Engineer: The binder covers a largely helical surface of the envelope stress induced periplasmic protein from Legionella, where leucines and methionines lie among lysines and arginines.

The target sequence is: MSLTKNQEEIIMNKKTVWLTAAALSVMIGQVSFAATESSKSRPCTCHHNAQRLSEKLNLTTEQKAQIKTIRAQTHHQLKTANEQLKALKLKINALANNDKVDEDKLNTLITQRNNVKGAMLKKEVMMQNQIYNTLTAQQKFRYKELKAKWATKKNS

The starting minibinder, 77 residues long, is: PKKIDPLELPDDFIDLMIEYVKEHYDSDGDPSEMLSNMEDEDLQNVIDEVYEEYGIDDIEDEEMQEFLLNLIKYKLS

Predicted structure:
Amino acid sequence: MSLTKNQEEIIMNKKTVWLTAAALSVMIGQVSFAATESSKSRPCTCHHNAQRLSEKLNLTTEQKAQIKTIRAQTHHQLKTANEQLKALKLKINALANNDKVDEDKLNTLITQRNNVKGAMLKKEVMMQNQIYNTLTAQQKFRYKELKAKWATKKNS
Amino acid sequence: PKKIDPLELPDDFIDLMIEYVKEHYDSDGDPSEMLSNMEDEDLQNVIDEVYEEYGIDDIEDEEMQEFLLNLIKYKLS
């Protein structure tokens, strides 16, 4: 009788730990999803201003062509980053399909993923700056005014 | 008809894609995870459906279309 009691306690503890680990994995996925949702939580078409920035700034045909060229330079870097992130996702998913996750290897892969994303964030910021520098001083001023009005409207 | 802004792809486009998936795909899962797992052909179909549903003009040369697809793939990852 006493051995049966101890075995049930051990089994229940293992099941509890297992369920907690599974719930944690779901929470991690939800965090990524929530970050996306938090940026646009009430989208009742209130964001049409972003689609009209080129019209509000009165961009010339020449400026639009320059912006297209700047985007083309970043496009190659996007393709490379996407290939790297796809390969990393496959490796990370493979770790999840084992009885135990090799956490040291998982941490290494997460670090590599973060490095790819960080490098691509830098390239995206540099592209945005290059596009910004195609603008005249008057267009830059209007752009900053529009962004400030947008930030103030969100305070409510 | 409304045209795509050549200055930038709006961040709202990803939100529109998520809403489209929620309405038109019967999935228990995370819509963003579903989109990130799509093959390029299926993802392009969702992009095209969002364009049509919101009346957005598709002014596409091949380069702009590919840039848009790759930018969306990156934003989803």

How do they meet?

Analyst: The structures here are modeled, so every effect on binding is a prediction, not a measurement. On binder helix 4, F67 rests against target R71, H75, L78 and M127, and Y74 against target L78, L85 and M120. On binder helix 2, E33, S36 and N37 make polar contacts with target K89. Each variant is compared with the working design, the best so far.

Engineer: What does the binder mutation Y74D do?

Analyst: It is predicted to be severely damaging. Besides packing, the tyrosine hydrogen-bonds to the backbone of target K117, while its own backbone bonds to target N82. The variant has no reliable pose, but a short, charged aspartate probably suits this nonpolar patch poorly.

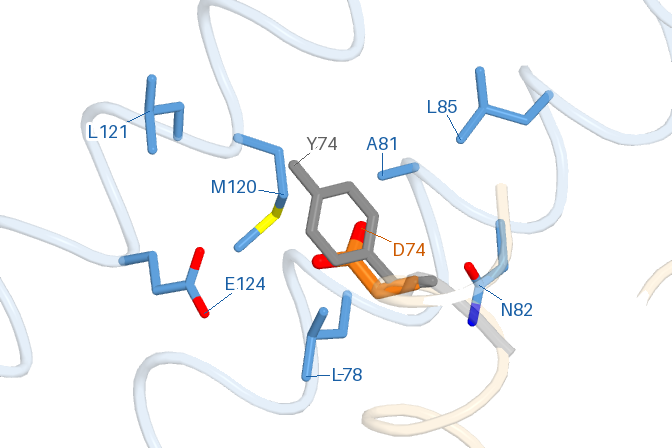
Y74D overlaid on the earlier pose near target L78, L85 and M120, with the old side chain gray, the new one orange and target residues blue. Only one of the repeated predictions is pictured each time, with dashes for its possible hydrogen bonds; the description keeps to bonds found in a majority of the models.

Engineer: And D30R, D61N and Y74I together?

Analyst: Computed binding goes down sharply, leaving the placement uncertain. Binder D30 has no steady contact to lose, but D61N removes the charge that pairs with target K68, and isoleucine lacks tyrosine's reach and hydroxyl. Their effects cannot be separated.

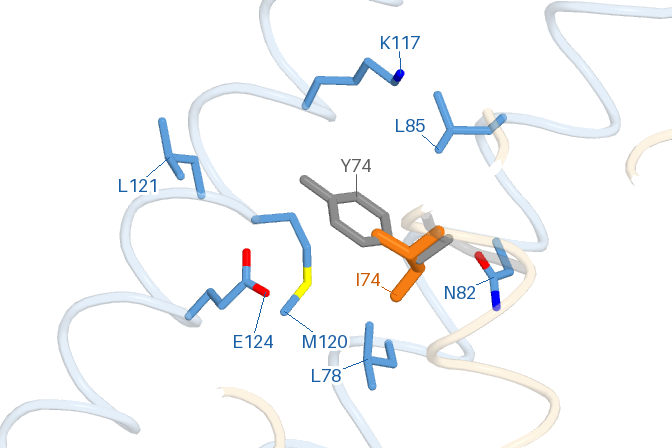
Y74I on the earlier pose, among target L78, L85, K117 and M120.

Engineer: What about S77D, at the binder's C-terminus?

Analyst: The predicted effect is strongly negative. Serine hydrogen-bonds to target K117 through its backbone, which aspartate could also do. With no dependable new pose, the contacts don't explain this result.

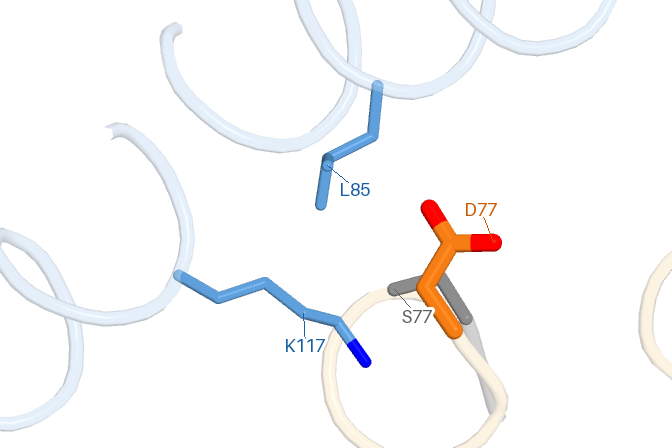
S77D on the earlier pose, beside target L85 and K117.

Engineer: How does Y74A fare?

Analyst: It is expected to reduce affinity greatly, and no clear binding mode emerges. Alanine adds no charge, so losing tyrosine's ring and hydroxyl appears sufficient to undermine the interface.

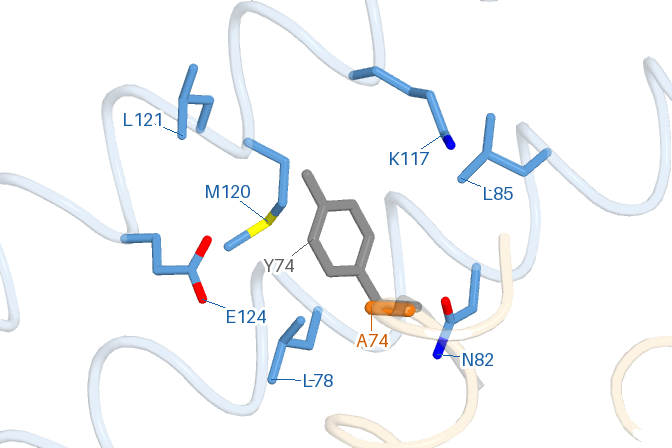
Y74A on the earlier pose, facing target L78, L85 and M120.

Engineer: What happens with E63R, on the same helix?

Analyst: Computed binding falls steeply. The glutamate only grazes target K68, A72 and H75, and the arginine cannot be placed with confidence. Repulsion from this positively charged stretch is a plausible cause.

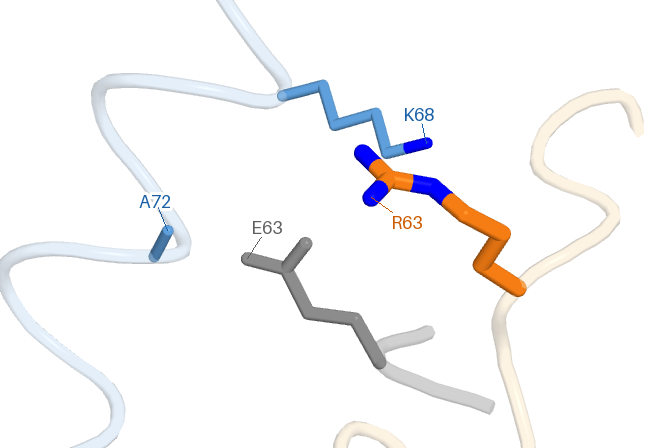
E63R on the earlier pose, near target K68 and A72.

Engineer: Suppose E8L, K22G and D61E are combined?

Analyst: That is predicted to be very damaging, with no settled pose. Beforehand, binder E8 brushes target L53, binder K22 has no steady partner, and binder D61 pairs with target K68. Glycine might loosen helix 1, though either other mutation could contribute.

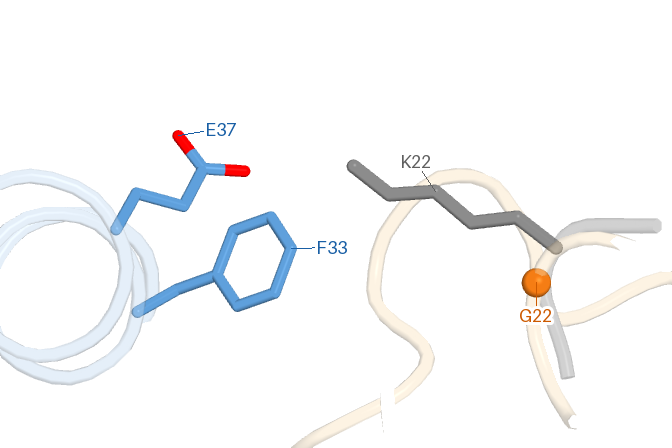
K22G on the earlier pose, with target F33 and E37.

Engineer: What of D15S, E66I and F67E?

Analyst: Affinity is expected to drop substantially, and the new contacts are uncertain. Binder D15 has no steady contact, and E66 bonds to target H75 through its backbone. F67E puts a charge where a ring meets target L78 and M127, making it a likely but unproven cause.

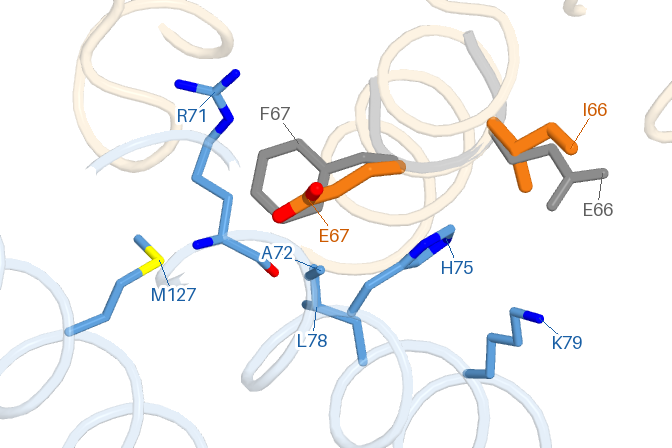
F67E and E66I on the earlier pose, near target R71, H75 and L78.

Engineer: And D61W, E63L and Y74M?

Analyst: The predicted effect is heavily negative, without a trustworthy pose. The binder gives up acids near target K68, including the D61 salt bridge, and flexible methionine may not replace tyrosine's flat ring. The start remains the working design.

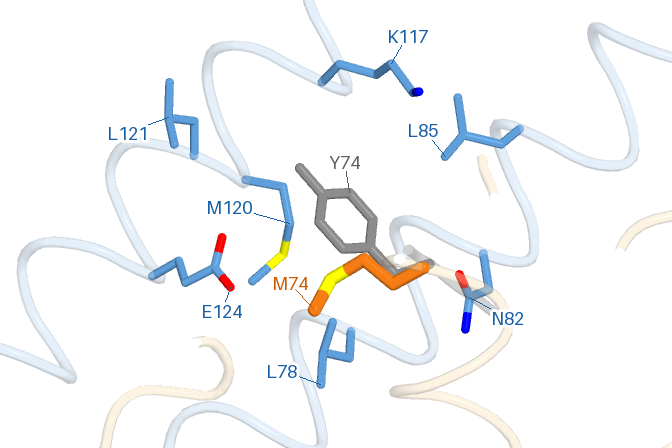
Y74M on the earlier pose, beside target L78, L85 and M120.

Engineer: What do the loop mutations K2D, D5S and D58E do?

Analyst: They are expected to enhance affinity, and this becomes the working design. In a different pose, binder position 2 trades glancing contact with target H48 and Q51 for a salt bridge to target K149. Position 5 keeps only a light touch on target L53, and E58 now skims target N49. The bridge may help, but no mutation earns the credit alone.

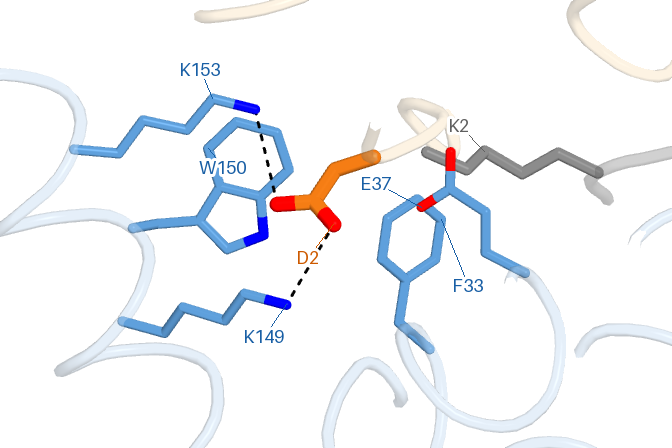
K2D near target K149, W150 and K153, with the old binder overlaid on the new pose.

Engineer: From there, how do L7W, L9Y and D11I compare?

Analyst: Computed binding goes down. Tryptophan keeps leucine's packing against target R71 and adds target I67 and I131, but position 9 leaves target W150. As the pose shifts, binder E8 also loses a salt bridge to target R71, while position 11 stays out of contact. The losses seem to outweigh the added packing.

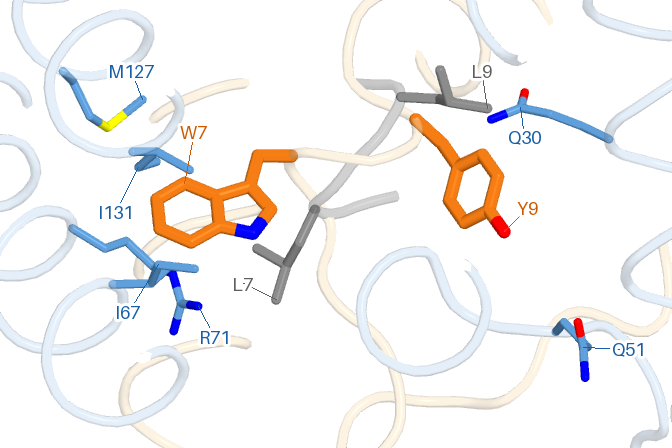
L7W and L9Y with target I67, R71 and I131, the old binder overlaid on the new pose.

Engineer: What about E8R alone?

Analyst: It is predicted to be highly damaging. The glutamate lies against target L53 and pairs with target R71. No convincing pose results, but reversing the charge would presumably turn that attraction into repulsion.

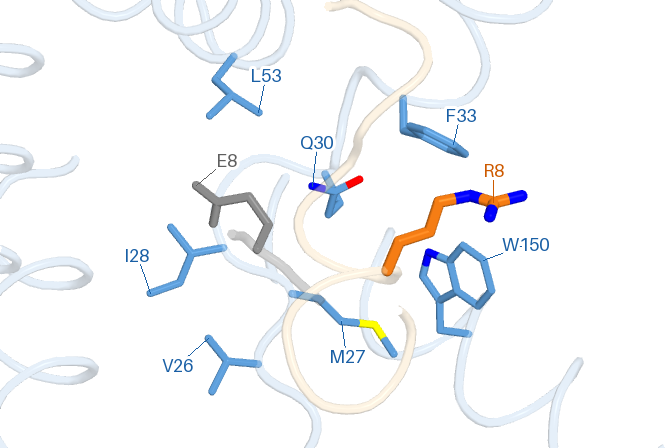
E8R on the earlier pose, near target L53 and W150.

Engineer: And D2K, E8F and E23K?

Analyst: The predicted effect is negative. Position 2 loses its bridge to target K149, and position 23 its faint contact with target K14. Phenylalanine meets target W150, abandoning glutamate's partners L53 and R71. The shifted pose gains some packing elsewhere but separates binder L7 from target R71 and breaks the bridge to target K68. Weaker charge pairing may be responsible.

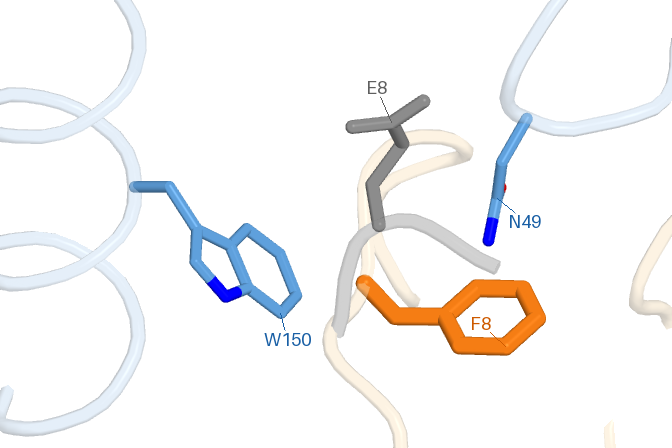
E8F with target N49 and W150, the old binder overlaid on the new pose.

Engineer: What does S5D, restoring the starting residue, do?

Analyst: Computed binding goes up, so it joins the working design. Where serine merely brushes target L53, aspartate hydrogen-bonds to that residue's backbone, packs against target Q51 and forms a salt bridge with target R52. The pose shifts: binder D57 loses its own bridge to that arginine, while binder K3, I4 and D57 gain contacts with target Q51. A carboxylate seems to suit a site offering both a positive charge and a backbone partner.

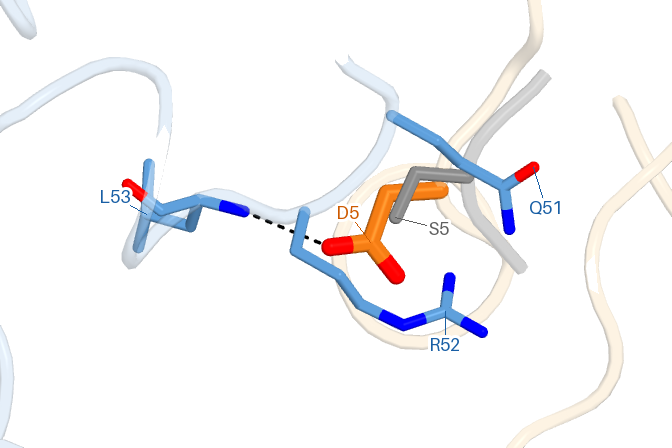
S5D beside target Q51, R52 and L53, with the old binder overlaid on the new pose.

Engineer: How about K3T, L9V and Y74I?

Analyst: They are expected to reduce affinity markedly, and the pose is unresolved. Each shortens a packing side chain: K3 against target Q51, L9 against target W150, and Y74 against its nonpolar patch. This fits the other tyrosine replacements without isolating the cause.

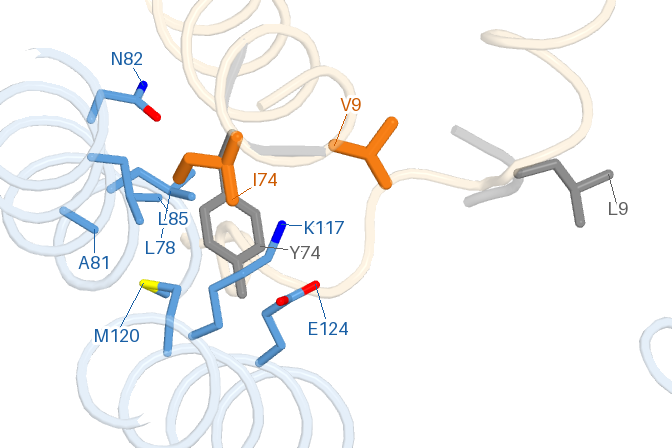
Y74I and L9V on the earlier pose, with target L78, L85 and M120.

Engineer: What comes of M64Y, F67D and S77I?

Analyst: A large fall in computed binding, with no credible placement. In the working design, M64 lies along target K68 and R71, F67 spans target R71 to L78, and S77 touches target L85 and K117. Aspartate probably cannot replace the ring's packing, and the bulkier substitutions may add strain.

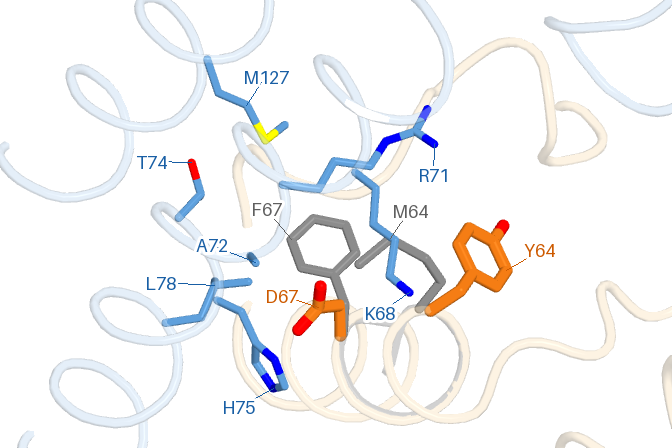
F67D and M64Y on the earlier pose, near target K68, R71, H75 and M127.

Engineer: And E63M, F67E and N70L, all in helix 4?

Analyst: These are predicted to be damaging. In a shifted pose, methionine packs more fully against target K68, A72 and H75. Leucine loses asparagine's hydrogen bond to target H75 but reaches target L78 and K79. Glutamate forms a salt bridge with target R71 yet gives up target T74, H75, L78 and M127. The gains apparently fall short, though they may explain why the loss is milder than in the earlier F67E variant.

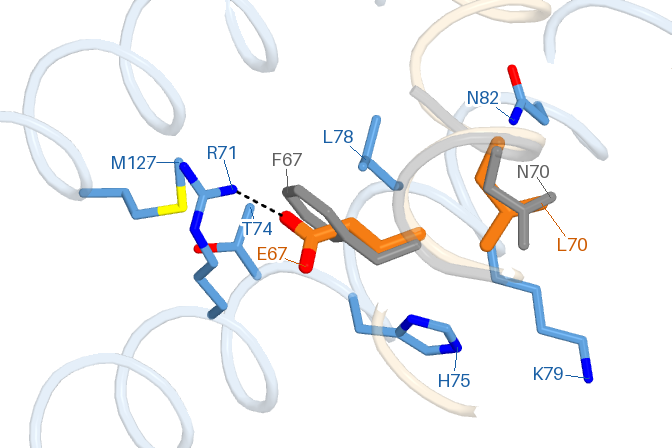
F67E and N70L among target R71, H75, L78 and K79.

Engineer: What about D2K, K3D and M34I?

Analyst: The combination is predicted to be advantageous and becomes the working design. Position 2 exchanges a salt bridge, by now with target K153, for a backbone hydrogen bond to target Q51. Position 3 leaves that glutamine to pair with target K56, while position 34, in helix 2, has no steady contact either way. With the pose shifting, binder G55 and D57 gain hydrogen bonds to target Q51 and N49 respectively, and binder I4 and D5 lose contacts with the glutamine. Relocating the acid may help, but no variant isolates it.

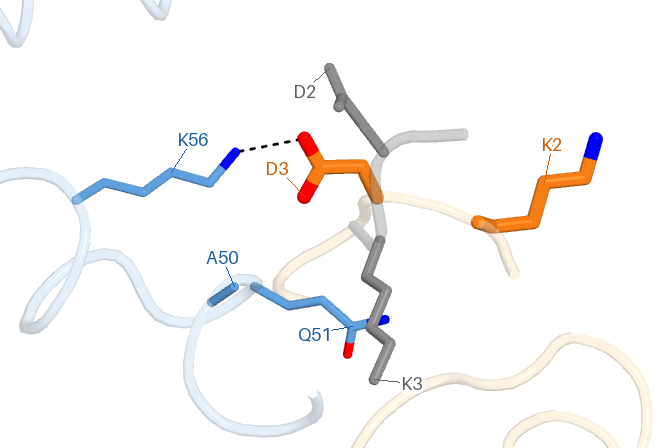
K3D and D2K near target A50, Q51 and K56, with the old binder overlaid on the new pose.

Engineer: How does F67G do?

Analyst: Its predicted effect is severely negative, and the binder finds no reliable position. Glycine removes the side chain that covers target R71, T74, H75, L78 and M127, and may also destabilize helix 4.

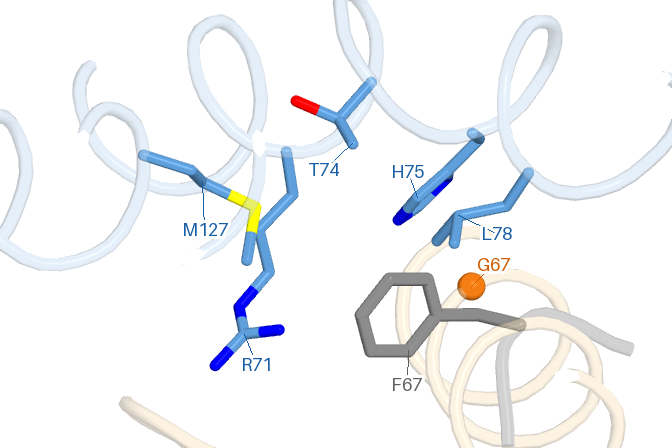
F67G facing target R71, T74, H75, L78 and M127.

Engineer: And N37D, in helix 2?

Analyst: It is predicted to be tolerated, with essentially no change, and is not carried forward. A hydrogen bond to target K89 becomes a salt bridge, but the pose shifts and binder D57 loses its bond to the backbone of target N49. These changes may cancel.

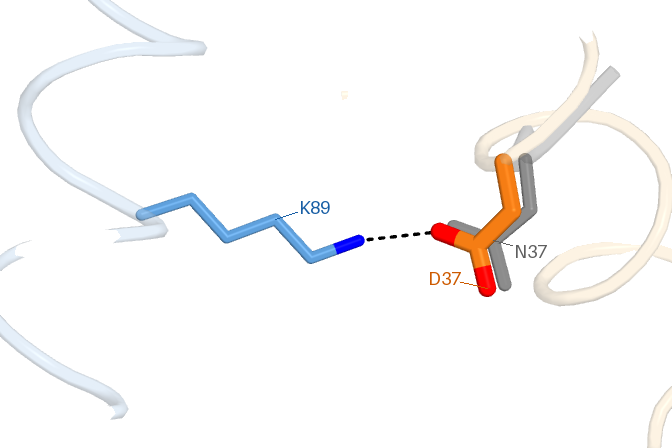
N37D beside target K89.

Engineer: Which design is best overall?

Analyst: The working design, whose computed binding is far better than the start's. Since positions 2 and 5 have reverted, its net mutations are K3D, M34I and D58E.

Its sequence is: PKDIDPLELPDDFIDLMIEYVKEHYDSDGDPSEILSNMEDEDLQNVIDEVYEEYGIDEIEDEEMQEFLLNLIKYKLS

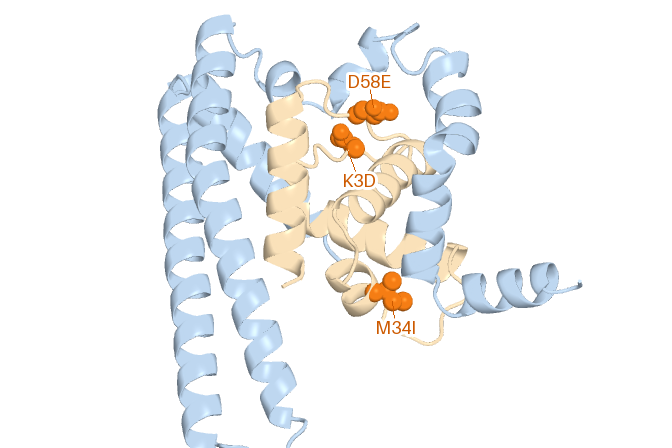
The final complex, with the target pale blue, the binder pale orange and side chains differing from the start as orange spheres.

Engineer: What does this target want from a binder?

Analyst: The predictions favor a helix carrying aromatic side chains: F67 against target H75, L78 and M127, and Y74 against target L78, L85 and M120. Binder M64 and L71 extend that packing, while loop leucines L7 and L9 cover target R71 and W150.

Around these, they favor acids facing the target's positive charges: binder D3 with target K56, and likewise D5 with R52, E8 with R71, D12 and D15 with K154, E33 with K89, and D61 with K68. Binder K75 supplies the opposite charge for target E124, and position 37 accepts asparagine or aspartate.

They argue against shrinking or charging either aromatic residue, placing arginine at binder position 8 or 63, or ending the chain with aspartate. An added contact also needs weighing against whatever a shifted pose loses elsewhere.